Binder edits against an Enteroscipio rubneri histidine kinase

A single histidine stands out in this mostly helical site, among leucines, glycines, tyrosines and many charged side chains. The target is a histidine kinase from Enteroscipio rubneri, possibly just one domain of it, and the binder is a 91-residue minibinder. All structures and all changes in binding described here are computed, and none has been checked by measurement.

Target sequence: MELYERLAIKFLDDRHVEALLRRIEAGDSEAAYREAHSLKGVAGNLSFSALYRQASALSDALCAGDLGSARALMPQLLRVYDDVVSMLEPCRQGERSSDALVRDAEQRAEDDRRHRLSSERIGA

Starting binder: MSKKEVFLESLEELLEKLEELLEKSKNSDSEEVEEEFESLKKEYLEKLAEYFGGDEEKIKAIAPFSERQDDIEELIDFIKLIIDVLKEELA

Predicted complex (target, then binder):
């Protein structure tokens, strides 16, 4: 099993998003911030672009202590997380080759670089 | 030592350097911190290349490809994830 696939599966098995949801529901903004920041870092390096953007927005709200905004952001974060779970579940079950996952990750990394350039130039 | 064990030890050493740099960055906002971070990112890429035998697709999948990655903590957190996976596989 390729290292990328093991990292992605470990990410799912660590249940970061479930822990994040529990911390927000408990009103523990400091613990929620630590979860969101960790999620952001892992999502960014595995090229889960949509999840990275949602985790980044959530991390910023929690850093400011704004639980109201954090709670409002959770539904979209959960939707993009479900997309990641769906993409990875066939590989957890052995139905998808690790080469395909690596190629998909490389394409997402290229798309991320292009997307960040567009954001800097506003509409570019 | 196995290839995986060599990689794990290399990443643990790199993590220590990154954590020292993170602490340094809290007290200094300088070109020196930026240059050191770029050097450590290059070291990370070198360790990936050694582990993957130069397989560019595998390296690119988990490398920090953003030229604007300036968040030392993000790389630290990701290297910790790699270390956790390697330790579980060696256990």
């Amino acid at each position: 099993m390729e290292l990328y696939e093991r990292l992605a599966i470990k990410f799912l098995d660590d249940r970061h998003v479930e822990a994040l949801l529990r911390r927000i529901e408990a009103g523990d903004s400091e613990a929620a911030y630590r979860e969101a920041h960790s999620l952001k870092g892992v999502a960014g390096n595995l090229s889960f672009s949509a999840l990275y953007r949602q985790a980044s927005a959530l991390s910023d709200a929690l850093c400011a202590g704004d639980l109201g905004s954090a709670r409002a952001l959770m539904p979209q974060l959960l939707r993009v997380y479900d997309d990641v779970v769906s993409m990875l579940e066939p590989c957890r079950q052995g139905e998808r080759s690790s080469d395909a996952l690596v190629r998909d990750a490389e394409q997402r990394a290229e798309d991320d670089r292009r997307h960040r350039l567009s954001s800097e130039r506003i509409g570019a | 030592m196995s290839k995986k064990e060599v990689f794990l030890e290399s990443l643990e050493e790199l993590l220590e350097k990154l954590e020292e740099l993170l602490e340094k960055s809290k007290n200094s906002d300088s070109e020196e911190v930026e240059e050191e971070f770029e050097s450590l990112k290059k070291e990370y890429l070198e360790k990936l290349a050694e582990y993957f035998g130069g397989d560019e697709e595998k390296i690119k999948a988990i490398a920090p490809f953003s030229e604007r990655q300036d968040d030392i903590e993000e790389l630290i957190d990701f290297i910790k994830l790699i270390i956790d996976v390697l330790k579980e596989e060696l256990a």

That histidine is the target's H37, and the binder's E73 rests against it. The binder's fourth helix also lays F78, L81, I82 and V85 around target L7, and pairs E74, E88 and E89 with target K40, K10 and R6. The third helix meets target E2, Y4 and E106. Each step edits the running best, initially this starting binder.

Step 1. The predicted effect of A61F on binding is detrimental. In the binder's third helix, A61 sits against target Y4. The phenylalanine keeps that contact and reaches target E106, but binder K60 loses E106 and binder I62 loses target L7. The ring probably takes up room its neighbors need, so the edit is dropped.

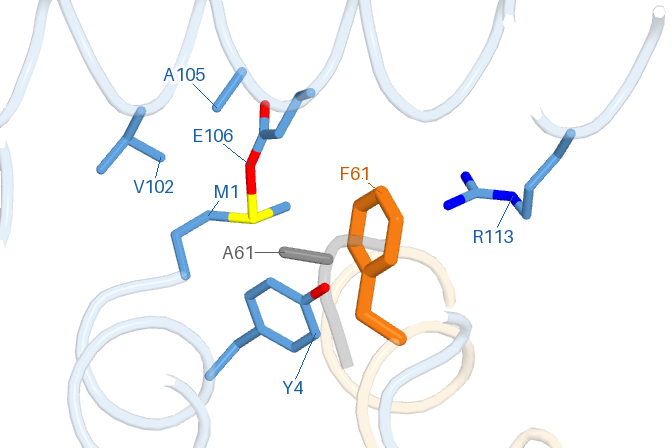
A61F near target Y4, V102, A105 and E106, with the old side chain in gray, the new one in orange and target residues in blue. Dashes in these pictures mark polar contacts in a single prediction; a bond that most other predictions lack is treated as absent in the text.

Step 2. Flagging K58A+Q69G: the prediction is probably looser binding than the running best. Binder K58, in the third helix, forms a salt bridge with target E2, while loop residue Q69 only grazes target N45. Neither replacement keeps a steady contact, and binder I62 loses target L7. The missing charge pair is a plausible cost, but a more flexible loop could contribute too. Neither edit is kept.

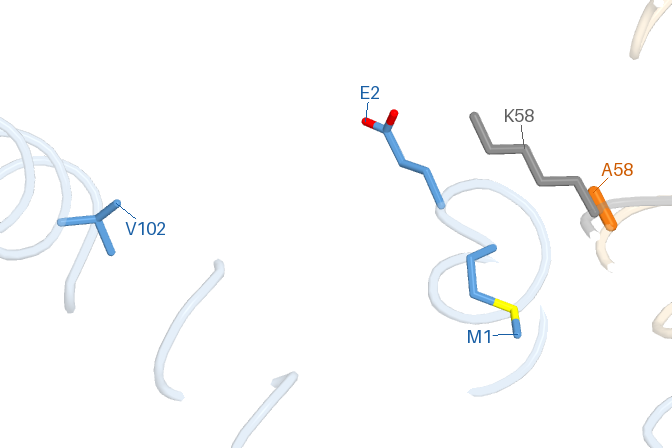
K58A, shown with target M1, E2 and V102.

Step 3. Predicted binding after K58M is worse than that of the running best. Methionine is nearly as long as lysine but uncharged, and it trades the salt bridge with target E2 for packing against target M1, L3 and Y4. Binder I62 again loses target L7. The added nonpolar contact apparently cannot make up for these losses, and K58 stays.

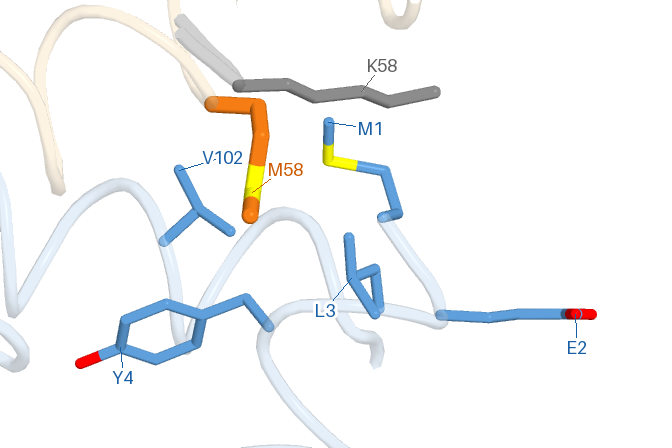
K58M beside target M1, E2, L3, Y4 and V102.

Step 4. Modelled binding with F65Y holds. The binder's loop residue F65 has no steady partner, whereas the tyrosine lies against target G44 and Y52. Elsewhere, binder Y51 gains target L3 and binder K60 loses target E106. These changes may offset one another or simply matter little, and the edit is not carried forward.

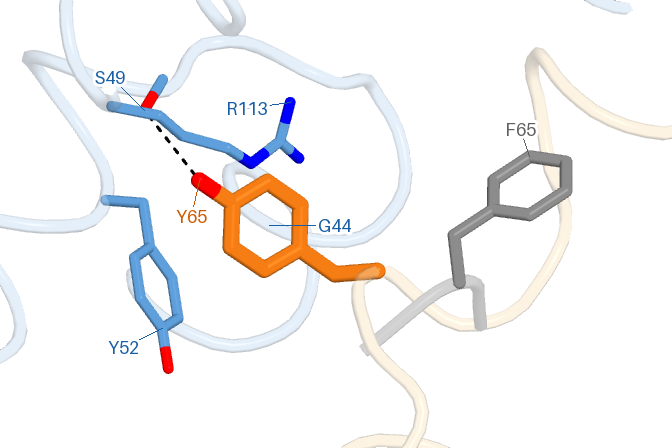
F65Y with target G44, S49, Y52 and R113, the old binder overlaid on the new pose.

Step 5. Our model suggests that F7Y leaves recognition of the target about the same. This position in the binder's first helix only brushes target L3, with or without the hydroxyl. Binder Y51, E57 and R68 pick up target L3, R103 and Y52, respectively, with no evident benefit. The running best is unchanged.

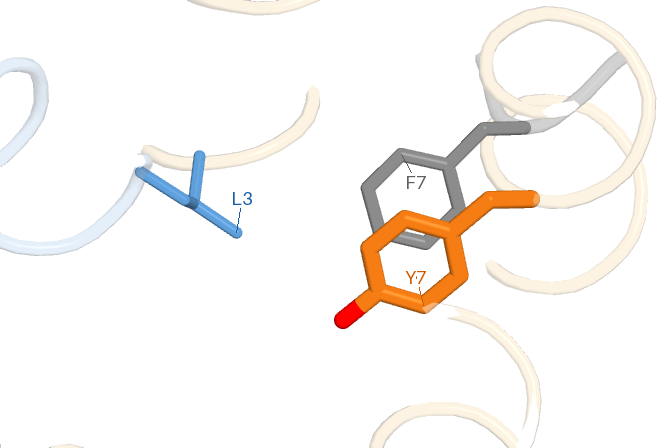
F7Y next to target L3.

Step 6. If E89N is introduced, binding to the target is expected to weaken. Near the end of the binder's fourth helix, E89 both lies against target R6 and forms a salt bridge with it. The shorter, neutral asparagine still touches R6 but cannot pair with its charge, and binder K60 loses target E106. The charge seems to be what counts, and E89 is retained.

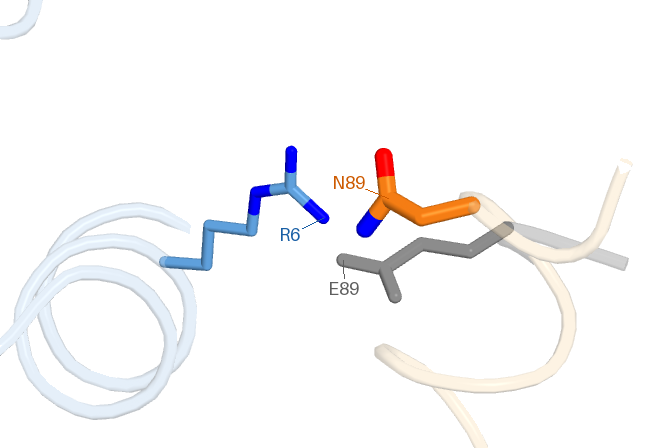
E89N next to target R6.

Step 7. The predicted effect of K60T on binding is favorable. Threonine sits against target E106 from the binder's third helix, as lysine did, and binder E57 gains contact with target R103. The lysine made no salt bridge with E106, so a compact side chain may hold the same contact with less mobility to give up. The contacts alone do not settle the reason. K60T enters the running best.

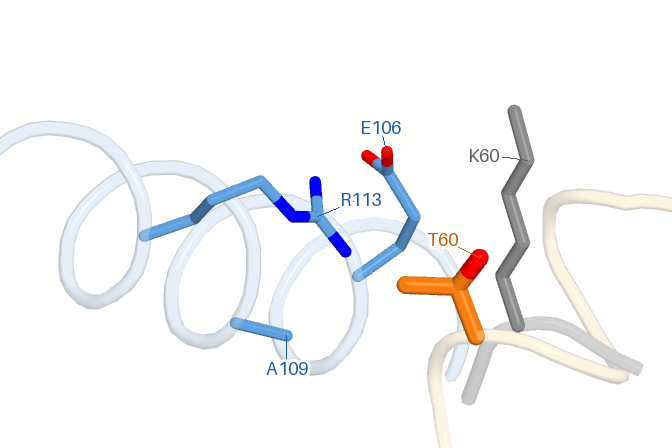
K60T with target E106, A109 and R113.

Step 8. Flagging E57R+E74H: the prediction is probably tighter binding than the running best. In the binder's third helix, E57 holds a negative charge close to target E106. Arginine removes that repulsion and extends the packing from target R103 and E106 to V102, though it brings its own positive charge near R103.

In the fourth helix, H74 gives up the glutamate's salt bridge with target K40 but still lies against K40 and G41. It also settles against target H37 and hydrogen bonds to both its side chain and its backbone. Either edit could account for the gain, and both are carried forward.

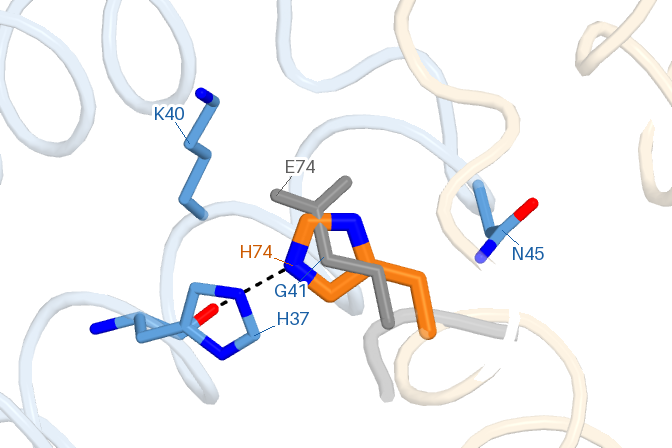
E74H with target H37, K40, G41 and N45.

Step 9. Predicted binding after R57N is worse than that of the running best. The binder's arginine stretches across target V102, R103 and E106, while asparagine only skims V102 and E106. Like-charge encounters with target R103 and, through binder R68, with target R116 disappear, yet the design still suffers. Reach appears to matter more here than avoiding repulsion, so R57 stays.

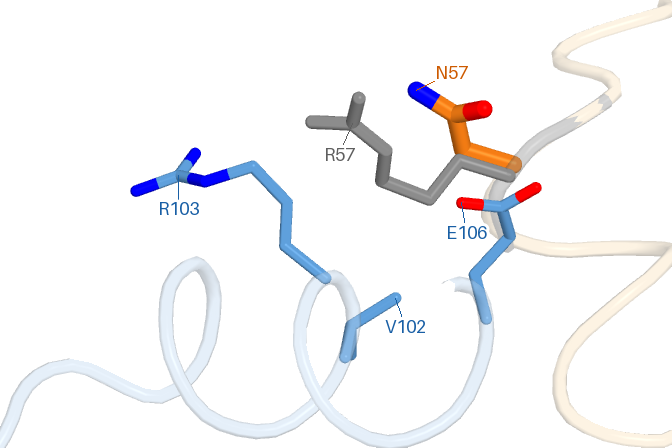
R57N with target V102, R103 and E106.

Step 10. Modelled binding with K58H worsens. Histidine touches target M1 and V102 but loses both the packing and the salt bridge that the binder's lysine has with target E2. Being shorter and mostly neutral, it is probably a poor partner for that glutamate. The edit is dropped.

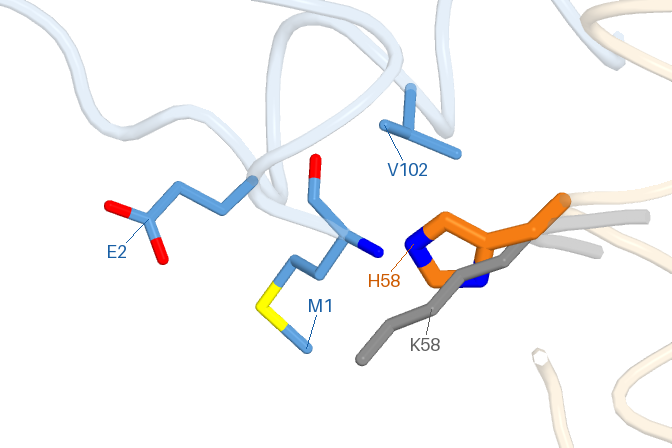
K58H with target M1, E2 and V102.

Step 11. Our model suggests that E67D+D84P severely hinders recognition of the target. The binder's loop position 67 has no steady contact before or after, and position 84 only grazes target K10 in either form. Proline, however, lacks a backbone NH and may distort the fourth helix. In keeping with that, binder H74 loses its packing against target H37 and binder E88 its salt bridge with K10, although binder E73 gains a hydrogen bond to H37. Proline is the likelier cause, but it is not tested alone, and both edits are discarded.

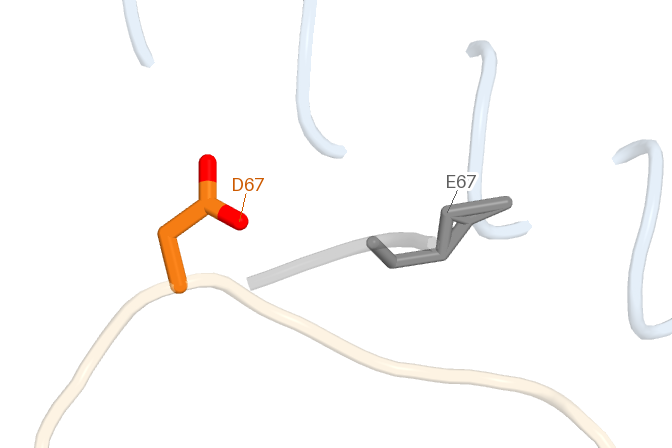
E67D with the old binder overlaid on the new pose and no target residue near enough to draw.

Step 12. If D77N is introduced, binding to the target is expected to weaken. D77, in the binder's fourth helix, makes only glancing contact with target S38, and asparagine has no steady partner. Binder R57, P64 and E73 lose target R103, N45 and H37, respectively, while binder R68 gains target Y52. The local contact is too faint to explain these scattered changes. D77 is kept.

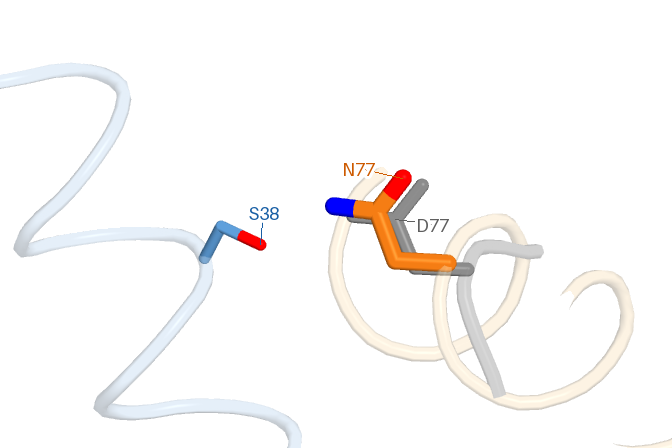
D77N next to target S38.

Step 13. The predicted effect of A61F, now on a binder carrying R57, T60 and H74, is strongly detrimental. The ring adds target V102, A105 and E106 to the alanine's contact with Y4. Meanwhile binder T60 loses E106 and binder R57 loses target R103. As in step 1, the larger side chain seems to gain its contacts by displacing its neighbors, and A61 stays.

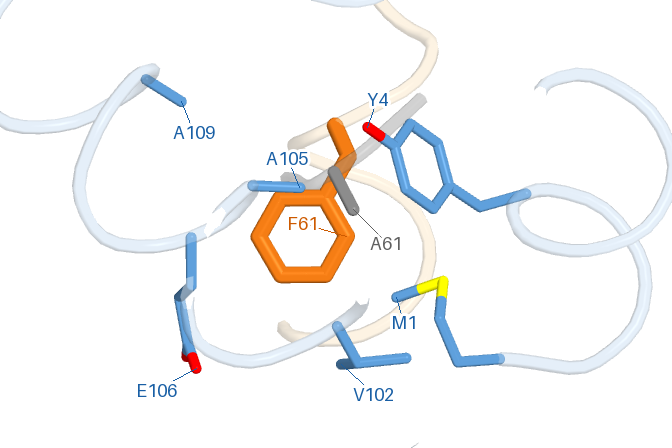
A61F with target Y4, V102, A105, E106 and A109.

Step 14. Flagging L81M: the prediction is probably tighter binding than the running best. From the binder's fourth helix, leucine touches target L7 and K10. Methionine keeps K10 and exchanges L7 for F11 and V42, suggesting that an unbranched, flexible chain reaches further into this nonpolar patch. Binder I62 and V85 gain target L3, while V85 loses L7 and binder E88 loses its salt bridge with K10. L81M is carried forward.

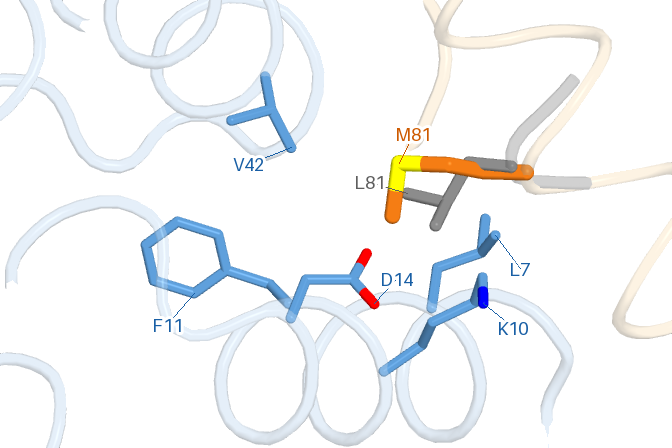
L81M with target L7, K10, F11, D14 and V42.

Step 15. Predicted binding after V85E is worse than that of the running best. One helical turn beyond binder M81, the glutamate keeps valine's contacts with target L3 and R6 and adds salt bridges to R6 and K10. Binder E67 also pairs with target R116, and the backbone of binder H74 hydrogen bonds to target N45. However, M81 loses K10 and V42, and binder E73 loses target H37. The new polar contacts probably do not repay the disturbed packing and the cost of a charge beside L3. V85 stays.

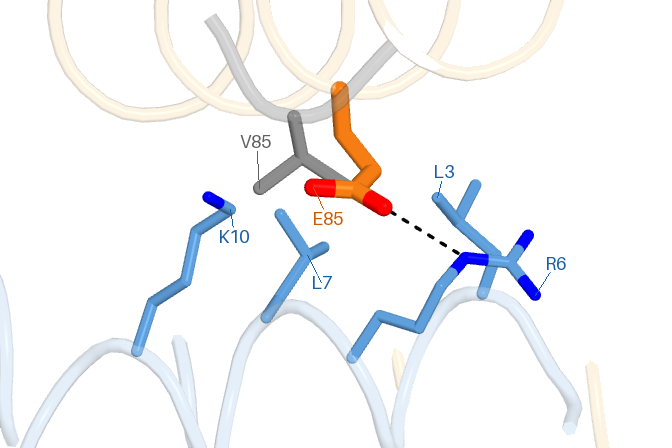
V85E with target L3, R6, L7 and K10.

Step 16. Modelled binding with K58H, this time alongside M81, worsens. The binder's histidine touches only target V102, leaving target E2 without its lysine partner, and binder I62 loses target L3. Binder R57 gains a salt bridge to target D99, and the backbone of binder A61 a hydrogen bond to target S47, but these apparently do not compensate. The edit is dropped.

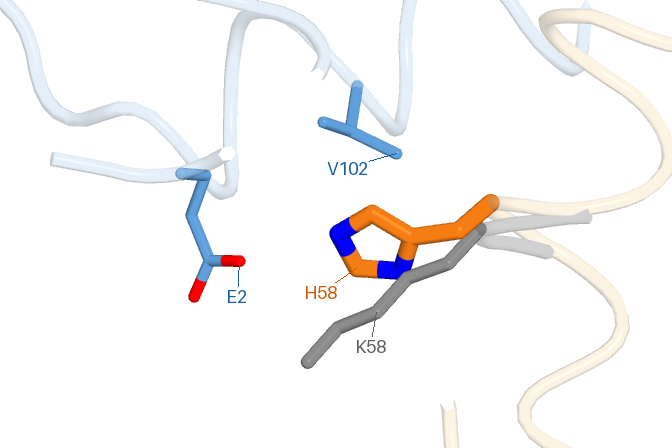
K58H with target E2 and V102.

The best design overall comes from step 14 and carries E57R+K60T+E74H+L81M. Its predicted binding is far better than that of the starting binder, and its interface is modelled with confidence.

Final binder: MSKKEVFLESLEELLEKLEELLEKSKNSDSEEVEEEFESLKKEYLEKLAEYFGGDERKITAIAPFSERQDDIEHLIDFIKMIIDVLKEELA

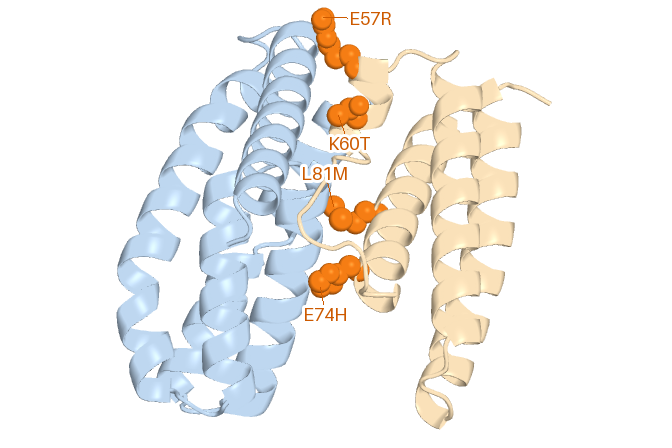
The whole final complex, with the target in pale blue, the binder in pale orange and the side chains that differ from the start as orange spheres.

Against this target, the predictions favor a nonpolar center with charge pairs at its edges. Binder F78 and I82 cover target L7, while F52, I62 and V85 gather around target L3, though of these only V85 is tested. Methionine is preferred to leucine at binder position 81, where it reaches target F11 and V42. At the edges, the predictions favor lysine at 58 for target E2 and glutamate at 89 for target R6.

Along the binder's third helix, they favor a long arginine at 57 across target V102, R103 and E106, a compact threonine at 60 and a small alanine at 61 against target Y4. Histidine at 74 supplies hydrogen bonds to target H37, although its benefit is seen only together with R57.

The changes to avoid are a bulky ring at 61, loss of the charge at 58, 77 or 89, glutamate at 85 and, probably, proline within the fourth helix. Extra contacts alone are a poor guide here, since several edits add them while disrupting those of their neighbors and are predicted to bind less well.